Variants of an antibody Fv against a bacterial peptidyl-prolyl cis-trans isomerase

The target was a bacterial peptidyl-prolyl cis-trans isomerase: MKRMKQLFLTLSFFFFVTGLSAEELLIQDTKQGLGKEAIRGTTVVVHYTGKLTNGKVFDSSVDRGEPFSFQLGQGQVIQGWERGIMGMKEGGKRKLTIPPKYGYGDRAVGPIPANSTLVFDVELIKVK

The starting Fv, with heavy (HC) and light (LC) chains each numbered sequentially, was: VH: EVQLVESGAEVKKPGSSVKVSCKASGDTFSILFISWVRQAPGQGLEWMGGIVGVNGAANYAQKFQGRVTITADESTSTAYMELSSLRSEDTAVYYCARKRFIMRGTKVISTPMDVWGQGTTVTVSS VL: QSALTQPASVSGSLGQSVTISCTGSSSNNIGNTKVSWYQQHPGKAPNLMIYDSNRPSGVSNRFSGSKSGNTASLTISGLQAEDEADYYCSSYLDSFTIVFGGGTKLTVL

The two are predicted to dock like this:
Amino acid sequence: MKRMKQLFLTLSFFFFVTGLSAEELLIQDTKQGLGKEAIRGTTVVVHYTGKLTNGKVFDSSVDRGEPFSFQLGQGQVIQGWERGIMGMKEGGKRKLTIPPKYGYGDRAVGPIPANSTLVFDVELIKVK
Amino acid sequence: EVQLVESGAEVKKPGSSVKVSCKASGDTFSILFISWVRQAPGQGLEWMGGIVGVNGAANYAQKFQGRVTITADESTSTAYMELSSLRSEDTAVYYCARKRFIMRGTKVISTPMDVWGQGTTVTVSS
Amino acid sequence: QSALTQPASVSGSLGQSVTISCTGSSSNNIGNTKVSWYQQHPGKAPNLMIYDSNRPSGVSNRFSGSKSGNTASLTISGLQAEDEADYYCSSYLDSFTIVFGGGTKLTVL
Repeated sequence: MKRMKQLFLTLSFFFFVTGLSAEELLIQDTKQGLGKEAIRGTTVVVHYTGKLTNGKVFDSSVDRGEPFSFQLGQGQVIQGWERGIMGMKEGGKRKLTIPPKYGYGDRAVGPIPANSTLVFDVELIKVK
Repeated sequence: EVQLVESGAEVKKPGSSVKVSCKASGDTFSILFISWVRQAPGQGLEWMGGIVGVNGAANYAQKFQGRVTITADESTSTAYMELSSLRSEDTAVYYCARKRFIMRGTKVISTPMDVWGQGTTVTVSS
Repeated sequence: QSALTQPASVSGSLGQSVTISCTGSSSNNIGNTKVSWYQQHPGKAPNLMIYDSNRPSGVSNRFSGSKSGNTASLTISGLQAEDEADYYCSSYLDSFTIVFGGGTKLTVL
């Protein structure tokens, strides 16, 4: 009785774990910010490093020494950035794991292949 | 200094294949798109295809689909073009040329082909 | 057969100006794309002369590019003997698809 119930619960738990989609945007705070919050309509200034899942960097504003500025919620960037930067506070850092549907989709774009999952390290420098 | 150096001239028989190399130096291979362009004697430039350096994603002109294979080896900063089932009409000079990608946030901008290899002469004769 | 149409040849006298046209089609419209121009001397690789309306560093200011509608133009002023070459226009249909014009032979008289 006891061993069969444990085995059944283990199989049920394993089934639930396999139901989690790899297609979800993953947002991981790596440093909490203390300043102004990035909300829809605000202009944000970020530093970022973008990588493929094999760890290869395809771009870095940090390496250029030139922060990037955009207005949240206006479609100026990929959806993974729009959703993933929303709610950050100044001085904060996030790691964004962006599946194709929140990135560039099934289209190859520059050094980024079709159907790529993207990994961005993002630092929110300022909210204007 | 950016350079593209191609492999040496080749003489081939009909029905065989040829593989031309293109070594990129003085540049970050991962951000390059290496194109292959051929020119038959007395003819114009003809784009065959190209490859992204970082991940080996290739794109081919429709005319060459099924006969051309373009690959890359990032560790040696070298792209390769292999043309199979050679015919006399494939006698040409084969160039590699690069373009770069420029990123601005999540927007990608490509440049024109600003650096060319010296060309590889391939002669197909029986 | 070429995706972009160029005249087969043009000629001009030393010191004069010539214009080489490059016209797209309905399926290869260049009205909203960037057009590049390449110079090729016999036995040499092509060399980038113009991209869109911009001149790369090291290219003489005698070379200029323009576009109106579906036609791009390369203008060479103050013709010199070394300008005698083949000239190709090129465009990008997308990030990874490139097309060329048929080429124009420039003869300097």

All structures and binding outcomes described here came from prediction rather than measurement.

The first mutant, with N to V at HC position 55 and R to F at HC position 104, was predicted to bind about as tightly as the starting design, which remained the baseline. HC V55 lay against target P113, as the asparagine had. HC F104 settled on target F68, which the arginine had only grazed, and HC M103 gained contact with target P111, but the extra packing brought no evident benefit.

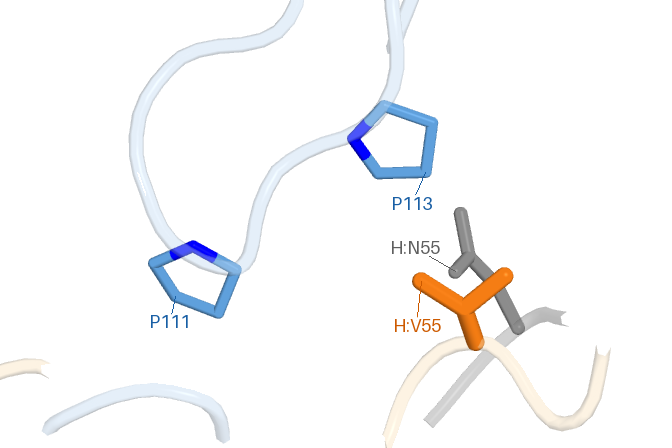
N to V at HC position 55 is shown near target P111 and P113, with the old side chain gray, the new one orange and target residues blue. These views use one predicted model apiece and draw its polar contacts as dashes; a bond that most other predictions lack is treated as absent in the text.

F to Y at HC position 101 was judged neutral for predicted binding and was not kept. Both rings rested on target G110 and P111, suggesting that the hydroxyl added little.

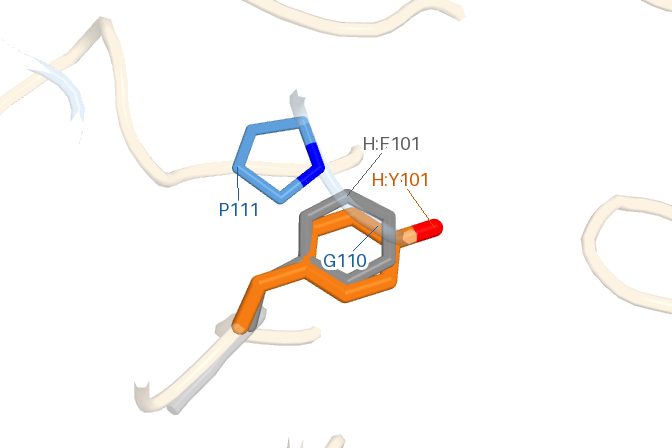
F to Y at HC position 101 is shown beside target G110 and P111.

Once G to V was introduced at HC position 105, the Fv became a far weaker predicted binder. The glycine backbone had hydrogen-bonded to target Y48, whereas the mutant could not be placed reliably. The site may lack room for a side chain, or require a backbone conformation that glycine adopts most easily.

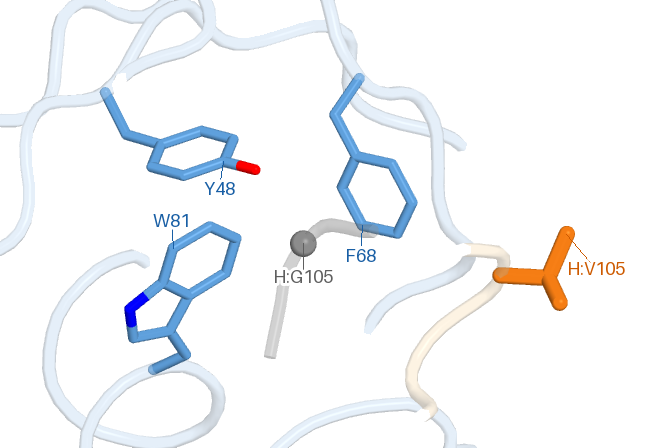
G to V at HC position 105 is overlaid on the baseline pose, near target Y48, F68 and W81.

The computed affinity with V to N at HC position 52 roughly equalled that of the baseline, which stayed unchanged. Valine had packed against target P111, while asparagine only brushed target G110 and P111, and HC V54 lost its packing on target K56. These contacts therefore seemed dispensable.

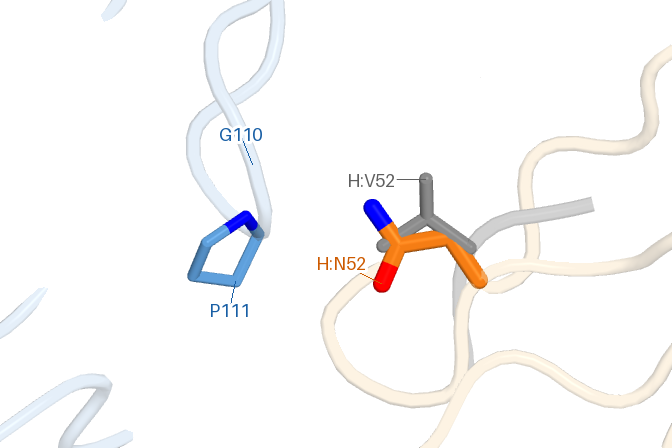
V to N at HC position 52 is shown with target G110 and P111.

When I to V at HC position 31 was assessed, the mutant performed like the baseline in the predictions and was set aside. Either side chain scarcely reached target F58, so removing a carbon changed little.

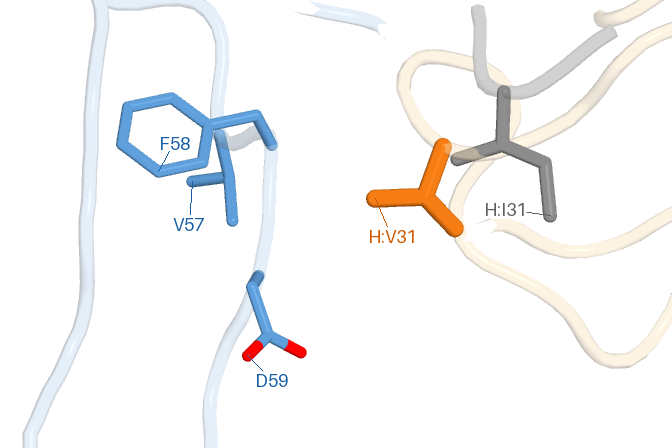
I to V at HC position 31 is shown near target V57, F58 and D59.

With F to T at HC position 101, the Fv was predicted to bind less tightly. No dependable pose emerged, but a small, polar threonine probably could not cover target G110 and P111 as the ring had.

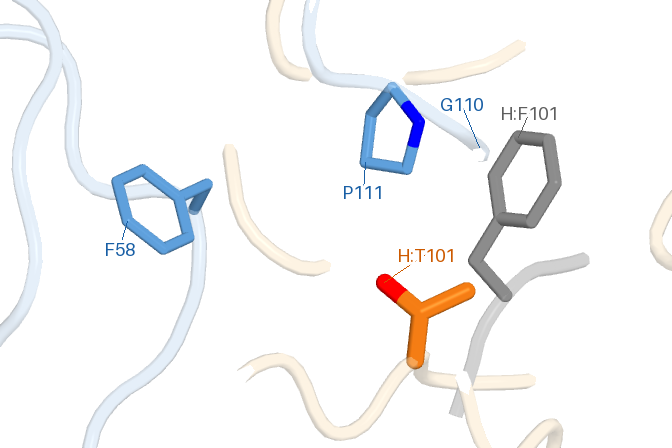
F to T at HC position 101 is shown with target F58, G110 and P111.

The mutant combining F to L at HC position 101 with G to Y at HC position 105 had weaker modelled binding than the baseline. Its placement was uncertain. Losing the ring over target G110 and P111, or the glycine by target Y48, could each have been responsible.

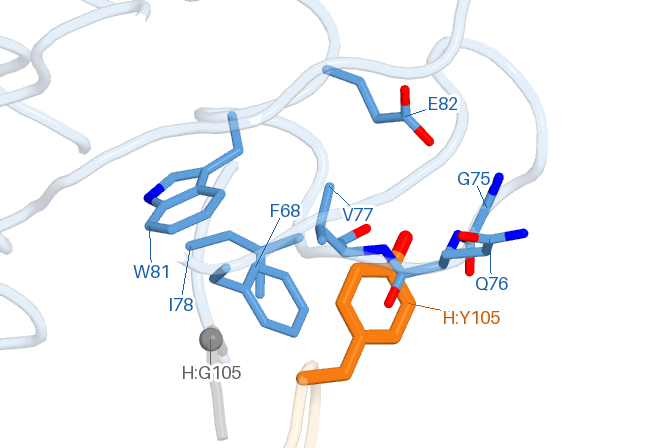
G to Y at HC position 105 is overlaid on the baseline pose, near target F68, V77, I78 and W81.

F to Y at LC position 96 counted as a gain in predicted binding and gave the new baseline. The ring still lay on target A108 and G110, and the residue now also hydrogen-bonded to the backbone of target G110. The hydroxyl probably explained the gain, supplying a polar partner for the main chain without sacrificing packing.

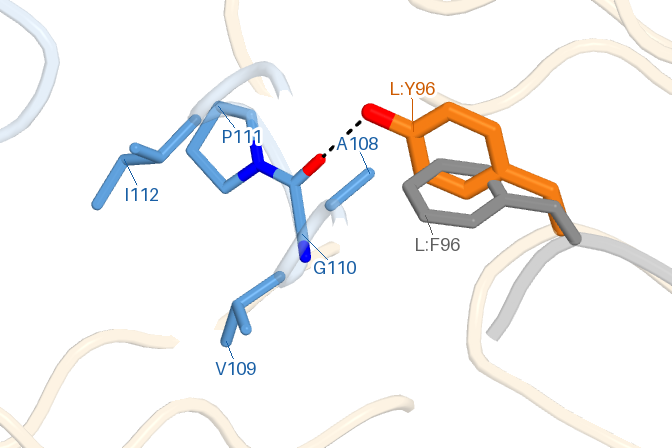
F to Y at LC position 96 is shown along target residues A108 to I112.

Once V to L at HC position 54 and M to F at HC position 103 were introduced, the Fv became a tighter predicted binder, and both edits were carried forward. The longer HC L54 kept valine's packing on target K56 and P111 and its backbone hydrogen bond to that lysine, while also reaching target L52 and F58. HC M103 had rested on target F58 and D59. Phenylalanine extended this to target Y48, I78, W81, Y104 and F120, and its backbone hydrogen-bonded to target Y48 and D59. A ring plausibly suited this largely aromatic pocket, although neither edit was tested alone.

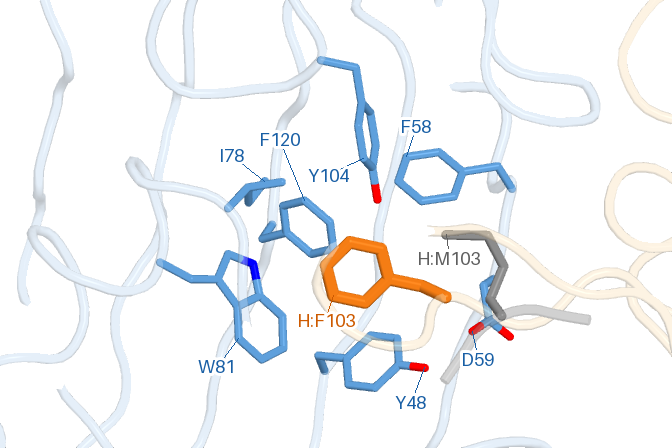
M to F at HC position 103 is shown among target Y48, F58, D59, I78, W81, Y104 and F120.

The predicted affinity with G to I at HC position 105 trailed far behind the baseline. The glycine backbone had hydrogen-bonded to target Y104 in this baseline, and the mutant had no trustworthy pose. As with valine, a branched side chain seemed incompatible with the available space or loop shape.

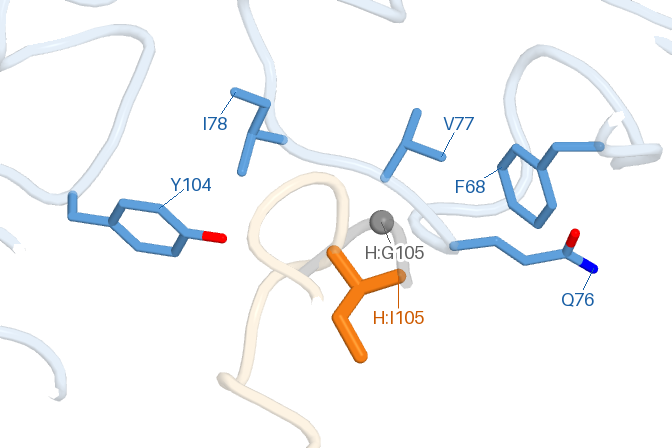
G to I at HC position 105 is shown near target F68, Q76, V77, I78 and Y104.

On assessment, V to Y at HC position 52 underperformed the baseline in computed binding. Tyrosine packed against target G110 and P111, where valine had only skimmed the proline. HC N55 gained a hydrogen bond to the target P111 backbone, and HC I31 met target D63. However, HC F101 lost its packing on target P111, HC T106 lost target V77, and HC D27 approached the similarly charged target D63. The bulky ring may have disturbed its neighbours more than it contributed.

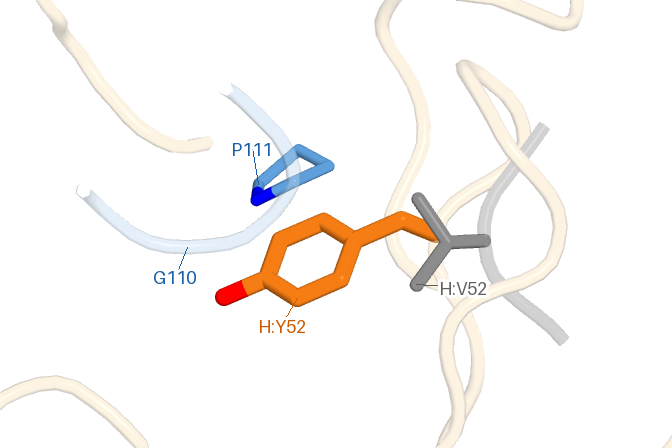
V to Y at HC position 52 is shown beside target G110 and P111.

With I to T at HC position 31, the Fv was expected to bind more tightly, and the edit joined the baseline. Isoleucine had by now been resting on target V57 and F58, whereas threonine made no persistent contact, and HC T106 lost its packing on target V77. The contacts did not explain the improvement.

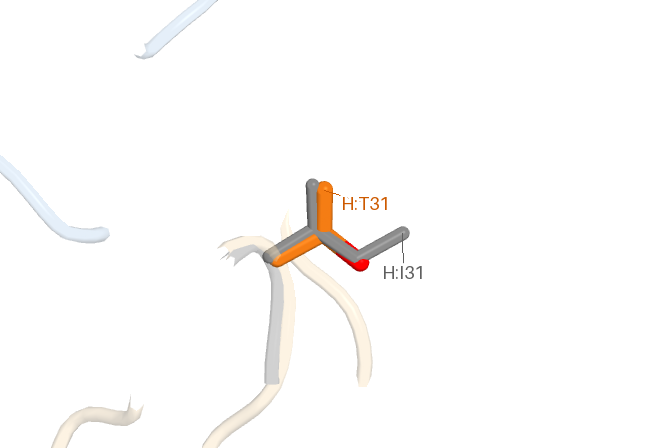
I to T at HC position 31 is shown with the previous binder overlaid on the new pose.

The mutant with R to A at HC position 104 was predicted to bind about as tightly as the baseline and was not retained. Arginine had lightly touched target Y48 and F68, and alanine grazed only the latter. The pose shifted, with HC T28 hydrogen-bonding to target D63, HC S30 to the target V57 backbone, and HC T31 packing on that valine. Meanwhile HC V52 left target P111, HC F101 left target G110, and HC G105 lost its bond to target Y48. These gains and losses may have cancelled.

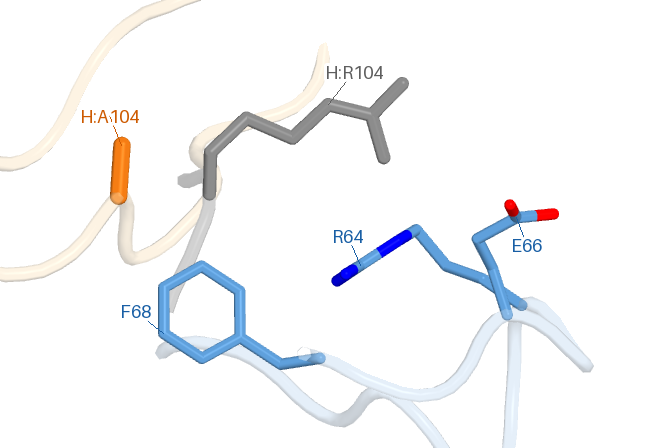
R to A at HC position 104 is shown near target R64, E66 and F68.

S to D at LC position 95 was judged favorable for predicted binding and was kept. Both residues made only marginal contact with target G110, which left the gain unexplained.

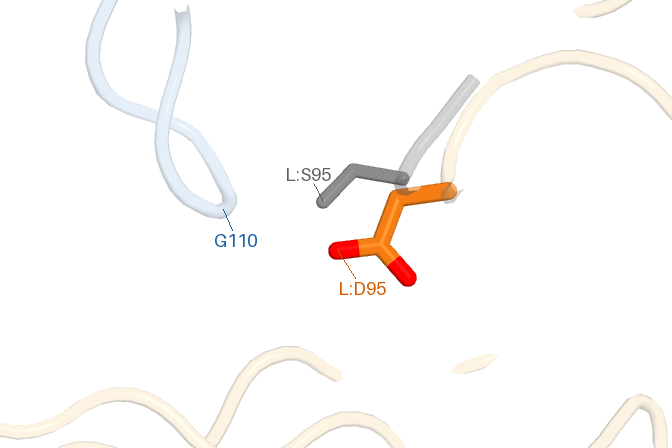
S to D at LC position 95 is shown beside target G110.

This last mutant was the best overall, with far better predicted binding than the start and a confidently modelled interface. It carried HC T31, L54 and F103 together with LC D95 and Y96: VH: EVQLVESGAEVKKPGSSVKVSCKASGDTFSTLFISWVRQAPGQGLEWMGGIVGLNGAANYAQKFQGRVTITADESTSTAYMELSSLRSEDTAVYYCARKRFIFRGTKVISTPMDVWGQGTTVTVSS VL: QSALTQPASVSGSLGQSVTISCTGSSSNNIGNTKVSWYQQHPGKAPNLMIYDSNRPSGVSNRFSGSKSGNTASLTISGLQAEDEADYYCSSYLDDYTIVFGGGTKLTVL

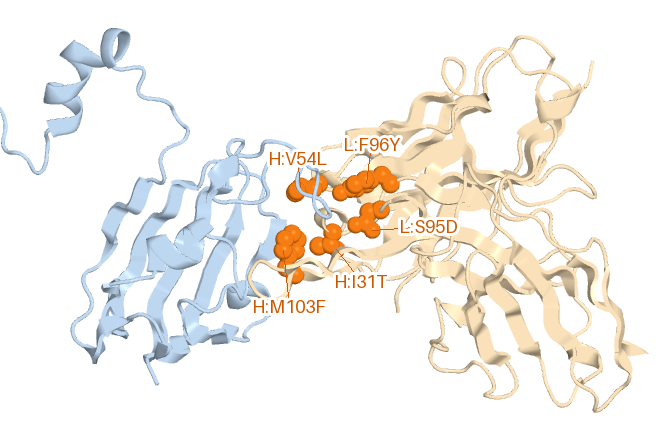
The final complex is shown with the target pale blue, the binder pale orange and the side chains that differ from the start as orange spheres.

Overall, the predictions favored aromatic rings against the target loop from A108 to P111: phenylalanine or tyrosine at HC position 101, and tyrosine, with its hydrogen bond to the target backbone, at LC position 96. They also favored the hydrophobic pair of HC L54, on target L52, K56 and P111, and HC F103. In the final model that ring lay on target F58, D59, P111 and I112, so its earlier reach into the aromatic pocket was uncertain. HC T106 on target I78 and W81, HC V108 on target V109, and the salt bridge from HC E74 to target K56 also formed part of the interface, but were never varied.

Threonine at HC position 31 and aspartate at LC position 95 were preferred for unclear reasons, while HC positions 55 and 104 tolerated the edits tried. The predictions argued against a bulky ring at HC position 52, a small polar residue at HC position 101 and, above all, replacing the glycine at HC position 105.